Scientist: The residue that stands out at this site is a tyrosine on a loop of the target, a bacterial iron chaperone. The binder is a nanobody, and numbering runs sequentially along each chain, with no antibody scheme.

The target is: MAAAPEPLRALLTRLRVQLSQALPDAEEVMMYGMPGFRIDGALVAGYAAFSKQCGLYIDPGAIADNAEAISALNLKATKTGVTFSAARPITDALVKTLAVASRHKKGVQGLD

The starting nanobody is: QVQLVESGGGLVQPGRSLRLSCAASGYTLSDAIIAWYRQAPGKQRELVASIMPDDRADYADSVKGRFTISRDNGKNTVYLQMNSLKPEDTAVYYCNVVFPGYWGQGTQVTVSS

Computed backbone of the complex, before any changes:
Amino acid sequence: MAAAPEPLRALLTRLRVQLSQALPDAEEVMMYGMPGFRIDGALVAGYAAFSKQCGLYIDPGAIADNAEAISALNLKATKTGVTFSAARPITDALVKTLAVASRHKKGVQGLD
Amino acid sequence: QVQLVESGGGLVQPGRSLRLSCAASGYTLSDAIIAWYRQAPGKQRELVASIMPDDRADYADSVKGRFTISRDNGKNTVYLQMNSLKPEDTAVYYCNVVFPGYWGQGTQVTVSS
Repeated sequence: MAAAPEPLRALLTRLRVQLSQALPDAEEVMMYGMPGFRIDGALVAGYAAFSKQCGLYIDPGAIADNAEAISALNLKATKTGVTFSAARPITDALVKTLAVASRHKKGVQGLD
Repeated sequence: QVQLVESGGGLVQPGRSLRLSCAASGYTLSDAIIAWYRQAPGKQRELVASIMPDDRADYADSVKGRFTISRDNGKNTVYLQMNSLKPEDTAVYYCNVVFPGYWGQGTQVTVSS
């Protein structure tokens, strides 16, 4: 994250804040070469910068259940990730929704 | 139906090399974060190596410099090249799709004189 170029670094910094708020009981970790949020040994969300965009990685069930919201923001998704950029930003609300959904799909226990 | 099949394990002498393969069916690996884990008898499963969709790799300190993870998207397969093998590398090696958590059945690697 610290090595990410602007504007990507700013986007990831904001994403991290939203993930932390949505997953208050999670441990912030570096895993698989990326920062992420872990609950009970399971990585619930991870994020990374690429050359021109950022990625948010979560449970594929969370992506599937929220496909309409993702599409409404003109974001690209794979089975396990959503990409975003300054030109195609992800909203704080959607980040929080996806994080909570990912936690539920992984079956982990925790705080609201 | 998703299947991950590991292969390439075996019995080798210390200092030798093995190449493990993880072939996927029912799932396309090119967009996935793929990891290799290992589990020795009586120990917890540990992360060995991982590869991101852009081919960025990460390694456990115990294998860095000796093991190399790679991907062949045309064959839908991930590899683990294991050089300079040591007895402490003896374990069952598992391929893992990190999200949502698909696992293979494992391949045994035994490093012994």

How do they meet?

Colleague: Every structure and outcome here is computed from a predicted interface, not measured. That tyrosine, target Y32, is surrounded by binder I33, A35, L47, S50, D58 and V98, and hydrogen-bonds to framework Y37. In CDR3, binder F99 lies against target L43, V44, Y57, I58 and T80. CDR1 reaches target T78 and K79, and CDR2 covers target F50.

Scientist: Does F99V improve binding?

Colleague: No, a large regression is predicted, and the mutant has no reliable pose. Valine is hydrophobic but probably too short to span the surface the ring covers. The start remains the working design.

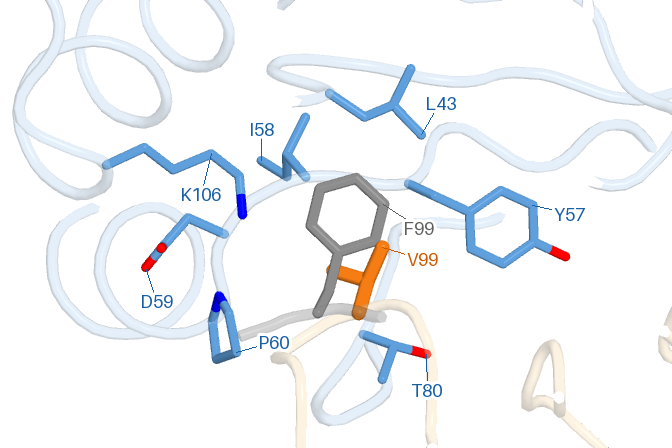
F99V near target L43, Y57 and I58, with the old side chain gray, the new one orange and target residues blue. Dashes in these pictures mark polar contacts in a single prediction; the discussion ignores those that don't recur across predictions.

Scientist: Rate S50V with F99Y as positive, negative or null for affinity.

Colleague: Strongly negative, most likely, with no convincing complex predicted. One change removes a hydroxyl beside target Y32, and the other adds one to a ring in largely nonpolar surroundings. Either could be responsible.

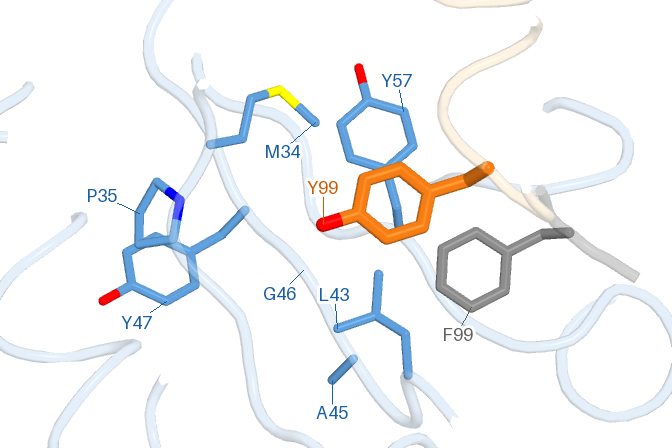
F99Y near target M34, L43 and Y57.

Scientist: Does M52L with A57G outperform the working design?

Colleague: Yes, it is predicted to, and both CDR2 changes are kept. Binder M52 rests on target M34, F50 and Y57, whereas leucine only grazes Y32, M34 and A48. Binder position 57 makes no steady contact either way, so the contacts don't explain the gain.

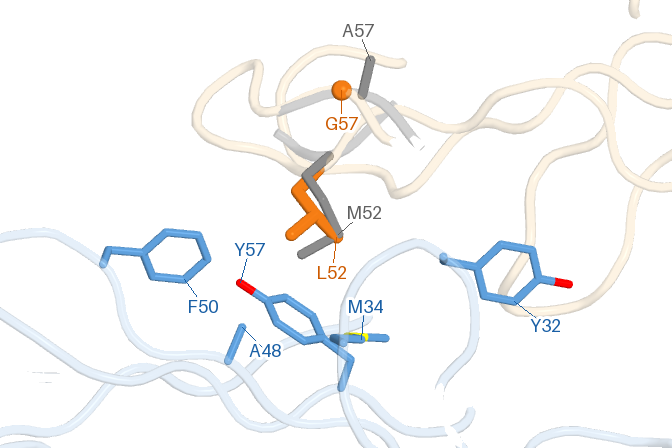
M52L and A57G with target M34, F50 and Y57.

Scientist: Is P53A an improvement?

Colleague: No, a predicted regression. This CDR2 proline sits against target Y57, which alanine hardly reaches. The proline ring may supply both contact surface and a stiffer loop, and it stays.

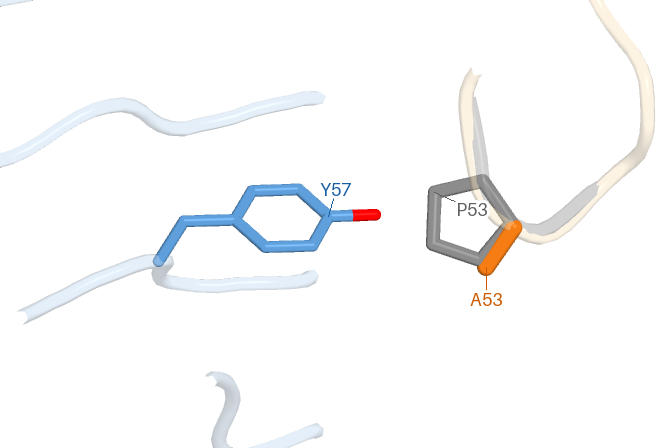
P53A beside target Y57.

Scientist: How would you rate P100M for affinity?

Colleague: Most likely positive, by the prediction, and it joins the working design. This CDR3 residue leaves target P60 for K79 and T80, perhaps thanks to methionine's reach. Binder Y27 gains contact with target K79, binder P53 shifts from target Y57 to F50, and binder I33 loses target Y32.

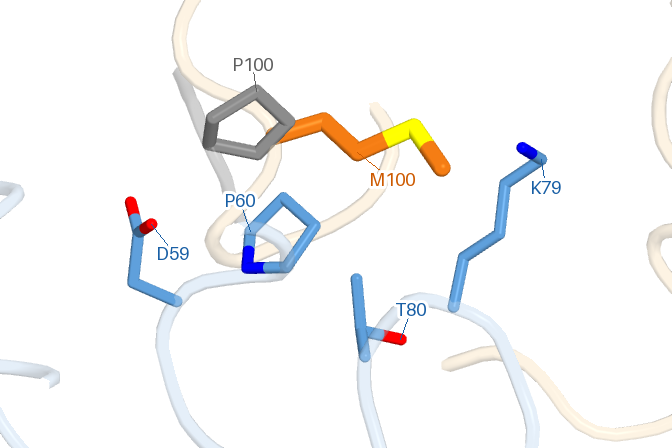
P100M with target P60, K79 and T80.

Scientist: Does I33M with S50I beat the working design?

Colleague: No, it is predicted to underperform badly, with no dependable pose. Binder I33 rests on target M34 and Y57, and binder S50 on target Y32. Longer or bulkier replacements may crowd this area, though their effects can't be separated.

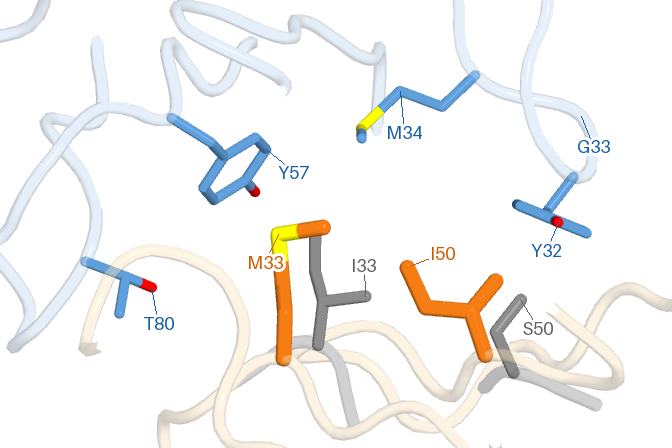
I33M and S50I near target Y32, M34 and Y57.

Scientist: Does L52M with F99W represent an improvement?

Colleague: No, the modelled binding regresses. The restored methionine meets target F50. Tryptophan keeps much of phenylalanine's surroundings and adds target M34, but loses V44 and A45. The larger ring may fit less well, though the other change could also contribute.

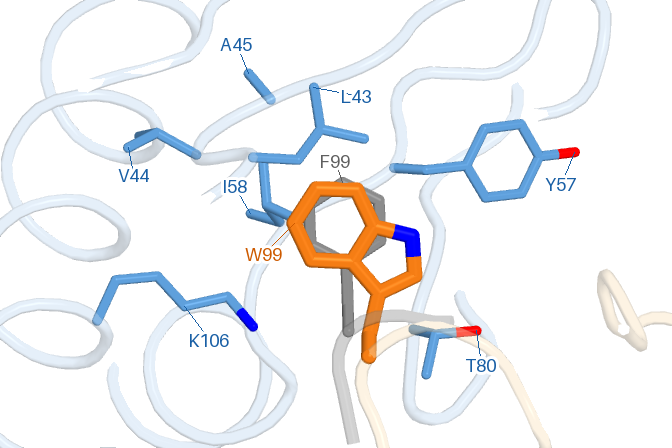
F99W among target L43, V44, A45 and Y57.

Scientist: Is I33T with F99P positive, negative or null?

Colleague: Very negative, most likely, and the prediction settles on no pose. Threonine brings polarity to a contact with target M34 and Y57, while proline removes the aromatic ring and constrains the CDR3 backbone. Both are plausible costs.

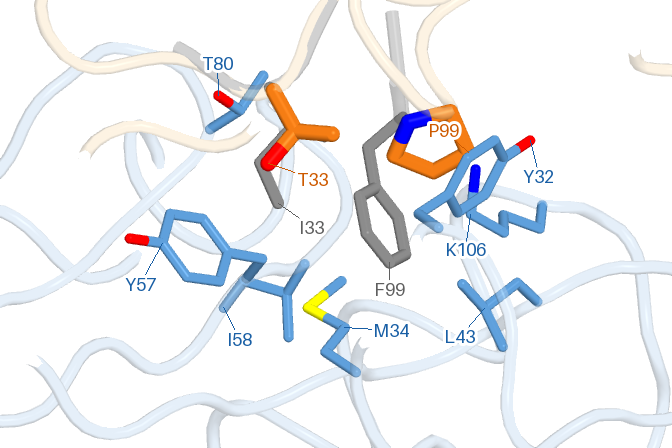
F99P and I33T laid onto the earlier design's pose, near target M34, L43 and Y57.

Scientist: Does D31G with I33T outperform the working design?

Colleague: No, its computed binding falls far short. In CDR1, glycine gives up target T78, and threonine keeps target M34 but loses Y57. Binder F99 also loses target V44. New contacts, including a hydrogen bond from binder S50 to the backbone of target Y32, apparently don't compensate.

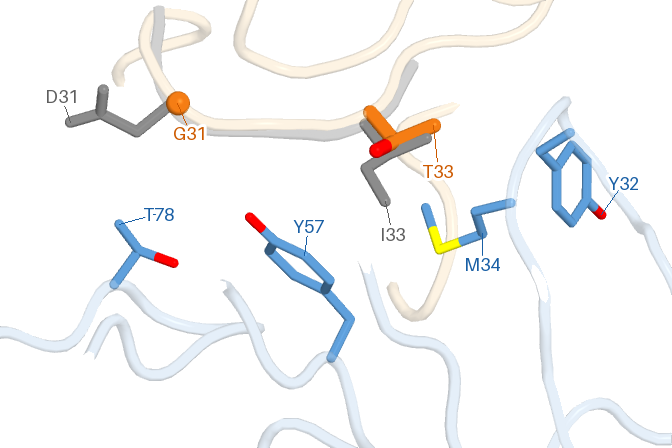
I33T and D31G with target M34, Y57 and T78.

Scientist: Does A35L with F99G improve things?

Colleague: No, a large regression is predicted, without a trustworthy pose. Glycine removes the whole side chain lying across target L43, Y57 and I58, and leucine may crowd target Y32 where alanine fits. Neither can be blamed alone.

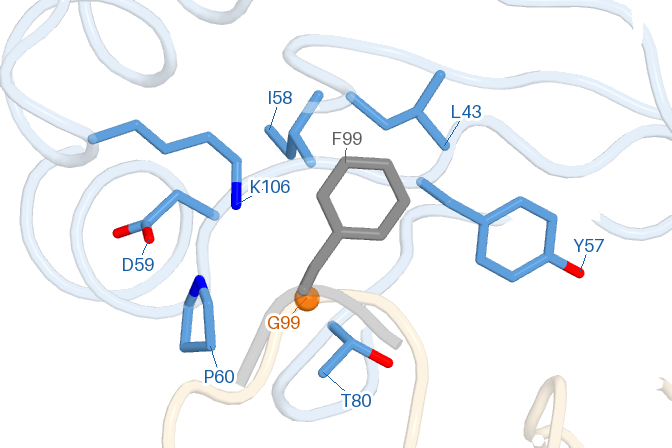
F99G near target L43, Y57 and I58.

Scientist: Rate Y27F for affinity.

Colleague: Most likely null, as modelled. The CDR1 ring still lies against target K79, and the lost hydrogen bond to target T80 seems to matter little. The working design keeps Y27.

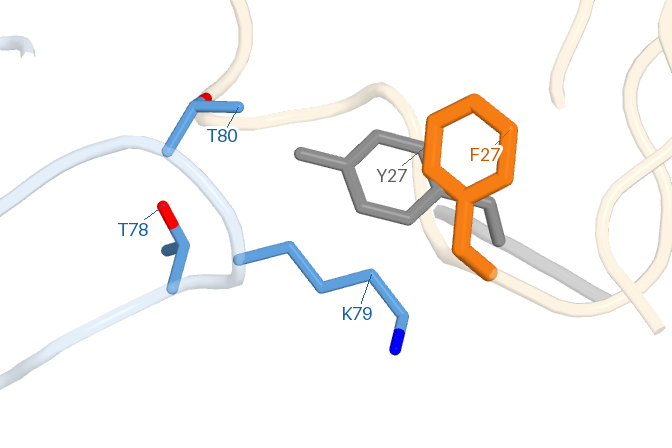
Y27F beside target K79 and T80.

Scientist: Does Y27D with V98M do better than the working design?

Colleague: No, it is expected to do far worse. Aspartate trades the hydrogen bond to target T80 for a salt bridge with K79, and methionine extends from target Y32 to M34 and L43. Those contacts look favorable and don't explain the loss, though crowding or the cost of desolvating a charge might.

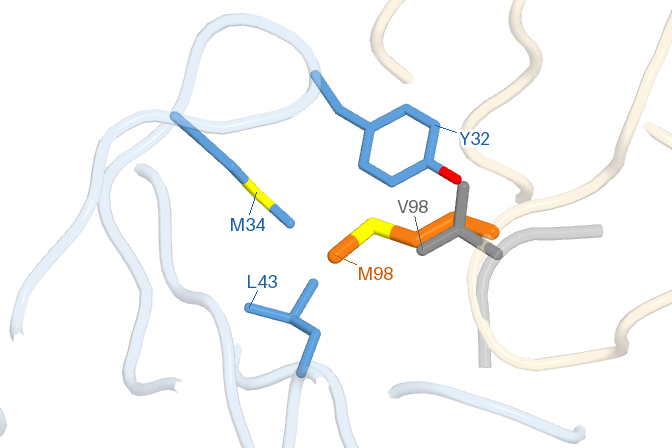
V98M with target Y32, M34 and L43.

Scientist: Is I33T alone an improvement?

Colleague: No, a large predicted regression. Threonine only brushes target Y32 and M34 and loses Y57, while binder F99 loses target V44. So this change is damaging even without its earlier partners, probably because a smaller, polar side chain fills this hydrophobic spot poorly.

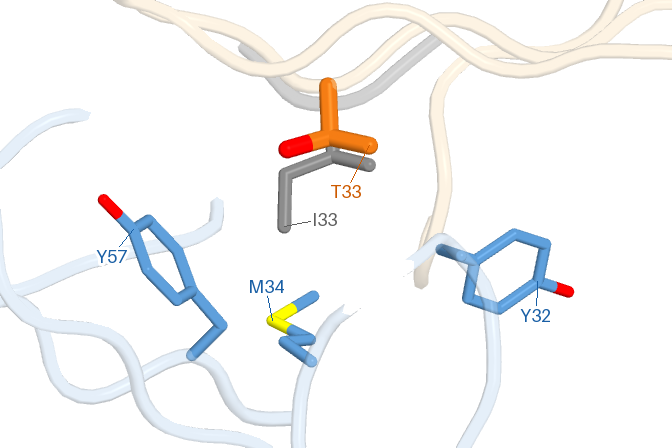
I33T with target Y32, M34 and Y57.

Scientist: How do you rate Y27Q with D54W?

Colleague: Most likely negative for predicted affinity. Glutamine stays against target K79 but loses the hydrogen bond to T80. Tryptophan, in CDR2, keeps target F50 and adds Q53. Since Y27F loses the same bond harmlessly, the missing ring or the tryptophan's bulk is a likelier cause.

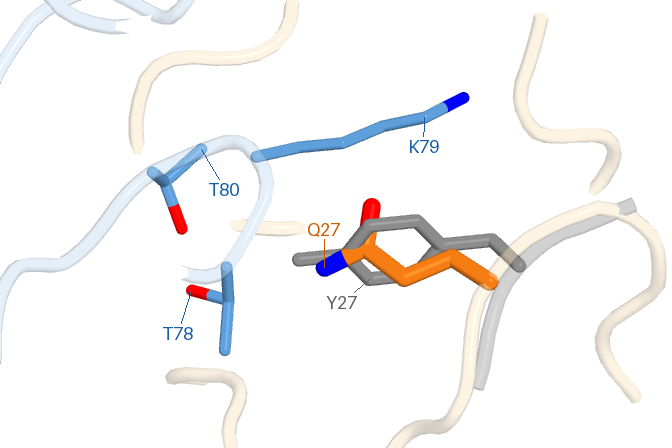
Y27Q beside target K79 and T80.

Scientist: Does D31F outperform the working design?

Colleague: No, they are predicted to perform alike, so D31 stays. Phenylalanine keeps target T78, adds F50, Y57 and T83, and makes a backbone hydrogen bond with Y57. The contacts don't reveal why that broader footprint brings no gain.

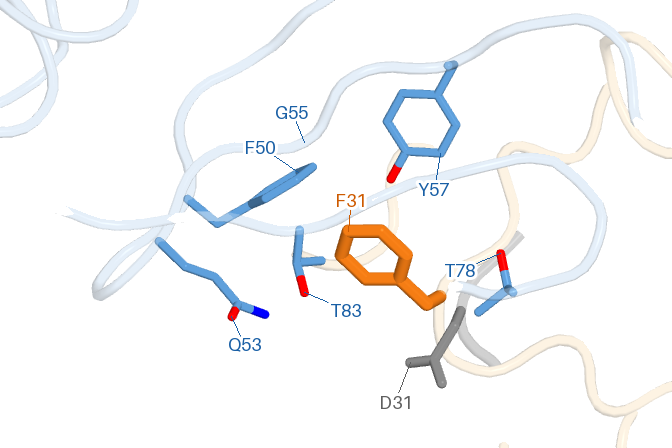
D31F among target F50, Y57, T78 and T83.

Scientist: Does I33F with F99L improve binding?

Colleague: No, the prediction is a large regression. Binder F33 still meets target M34 and Y57. Leucine keeps target L43, Y57 and I58 and makes a backbone hydrogen bond with K106, but loses V44, A45 and T80. Both positions remain hydrophobic, which suggests that shape matters in at least one.

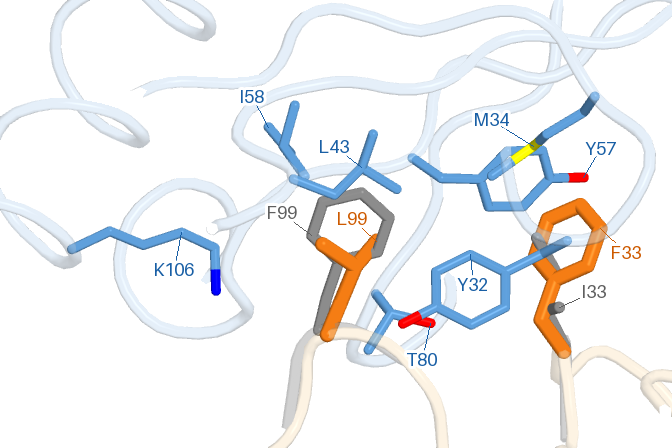
F99L and I33F with target M34, L43, Y57 and I58.

Scientist: Rate A32E with M100A for affinity.

Colleague: Positive, most likely, according to the prediction, and both are kept. Binder A32 has no steady contact, whereas glutamate rests against target T80 and hydrogen-bonds to it. Alanine at 100 leaves target K79 and T80 for P60. Binder I33 and P53 regain target Y32 and Y57 respectively, and binder F99 trades target V44 for M34. CDR1 may be taking over target T80 from CDR3, but the credit belongs to the pair.

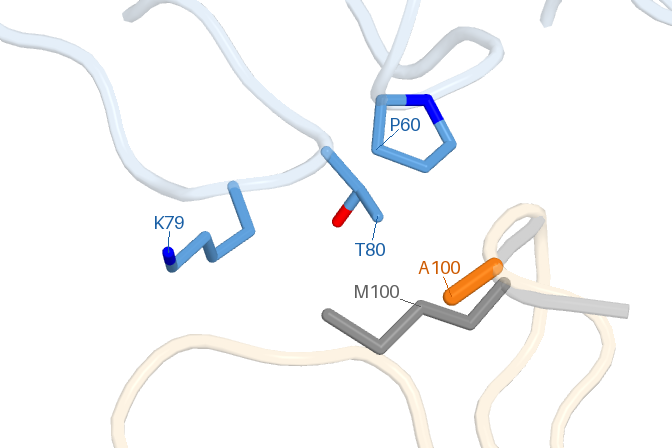
M100A with target P60, K79 and T80.

Scientist: Does Y27I beat this working design?

Colleague: No, their modelled binding is alike, and Y27 stays. Isoleucine also lies against target K79, so a ring seems unnecessary there. Binder E32 adjusts to touch target K79 and bond to the T80 backbone, while binder I33 loses target Y32.

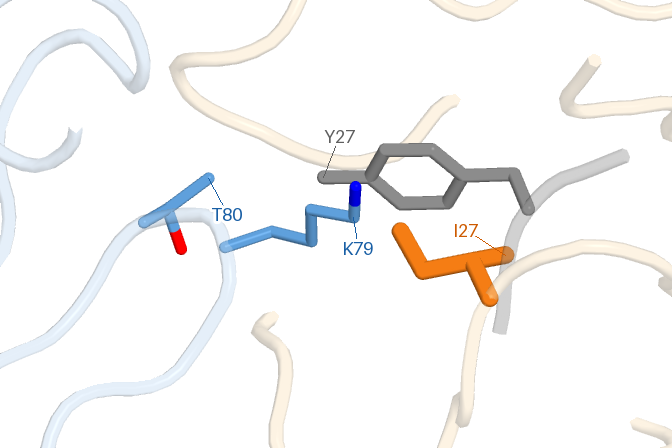
Y27I beside target K79 and T80.

Scientist: Is I33P an improvement?

Colleague: No, a predicted regression. Proline keeps target M34 and Y57 but loses Y32. That contact also disappears harmlessly with Y27I, so proline's shape or backbone restriction may matter more.

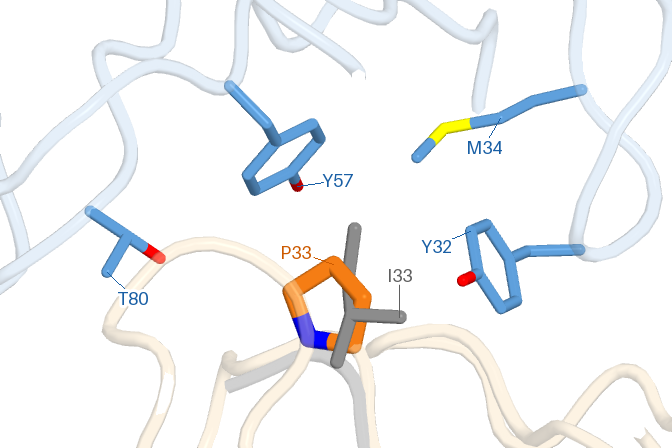
I33P with target Y32, M34 and Y57.

Scientist: Which design is best overall?

Colleague: The one carrying A32E, M52L, A57G and P100A relative to the start. It is predicted to bind far better, and its interface is modelled with confidence.

Its sequence is: QVQLVESGGGLVQPGRSLRLSCAASGYTLSDEIIAWYRQAPGKQRELVASILPDDRGDYADSVKGRFTISRDNGKNTVYLQMNSLKPEDTAVYYCNVVFAGYWGQGTQVTVSS

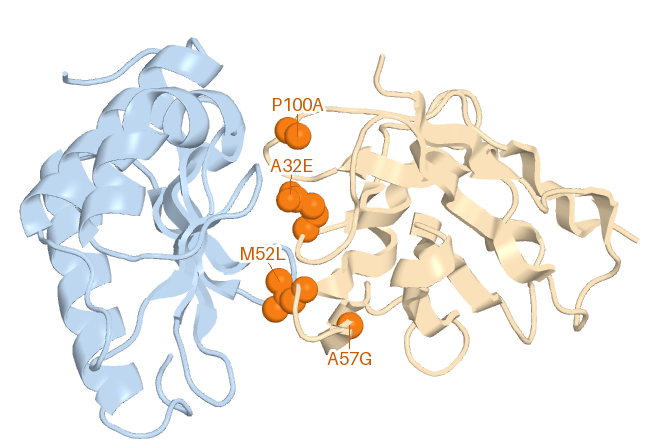
The final complex, with the target pale blue, the binder pale orange and side chains that differ from the start as orange spheres.

Scientist: So what does this target want from a binder?

Colleague: The predictions favor phenylalanine at binder 99, across target L43, Y57 and I58, and isoleucine at 33, against target M34 and Y57. Every mutant altering either fares worse. They also favor proline at 53, beside target F50 and Y57. Around target Y32, the best design keeps the hydrogen bond from binder Y37 and the compact A35, S50 and V98, although the evidence against enlarging those three comes only from paired changes.

Glutamate at binder 32, reaching target T80, is favored together with alanine at 100, as is leucine at 52 with glycine at 57. Position 27 accepts tyrosine, phenylalanine or isoleucine, and 31 accepts aspartate or phenylalanine. The predictions argue against shrinking 99, putting threonine or proline at 33, or assuming that extra contacts mean tighter binding.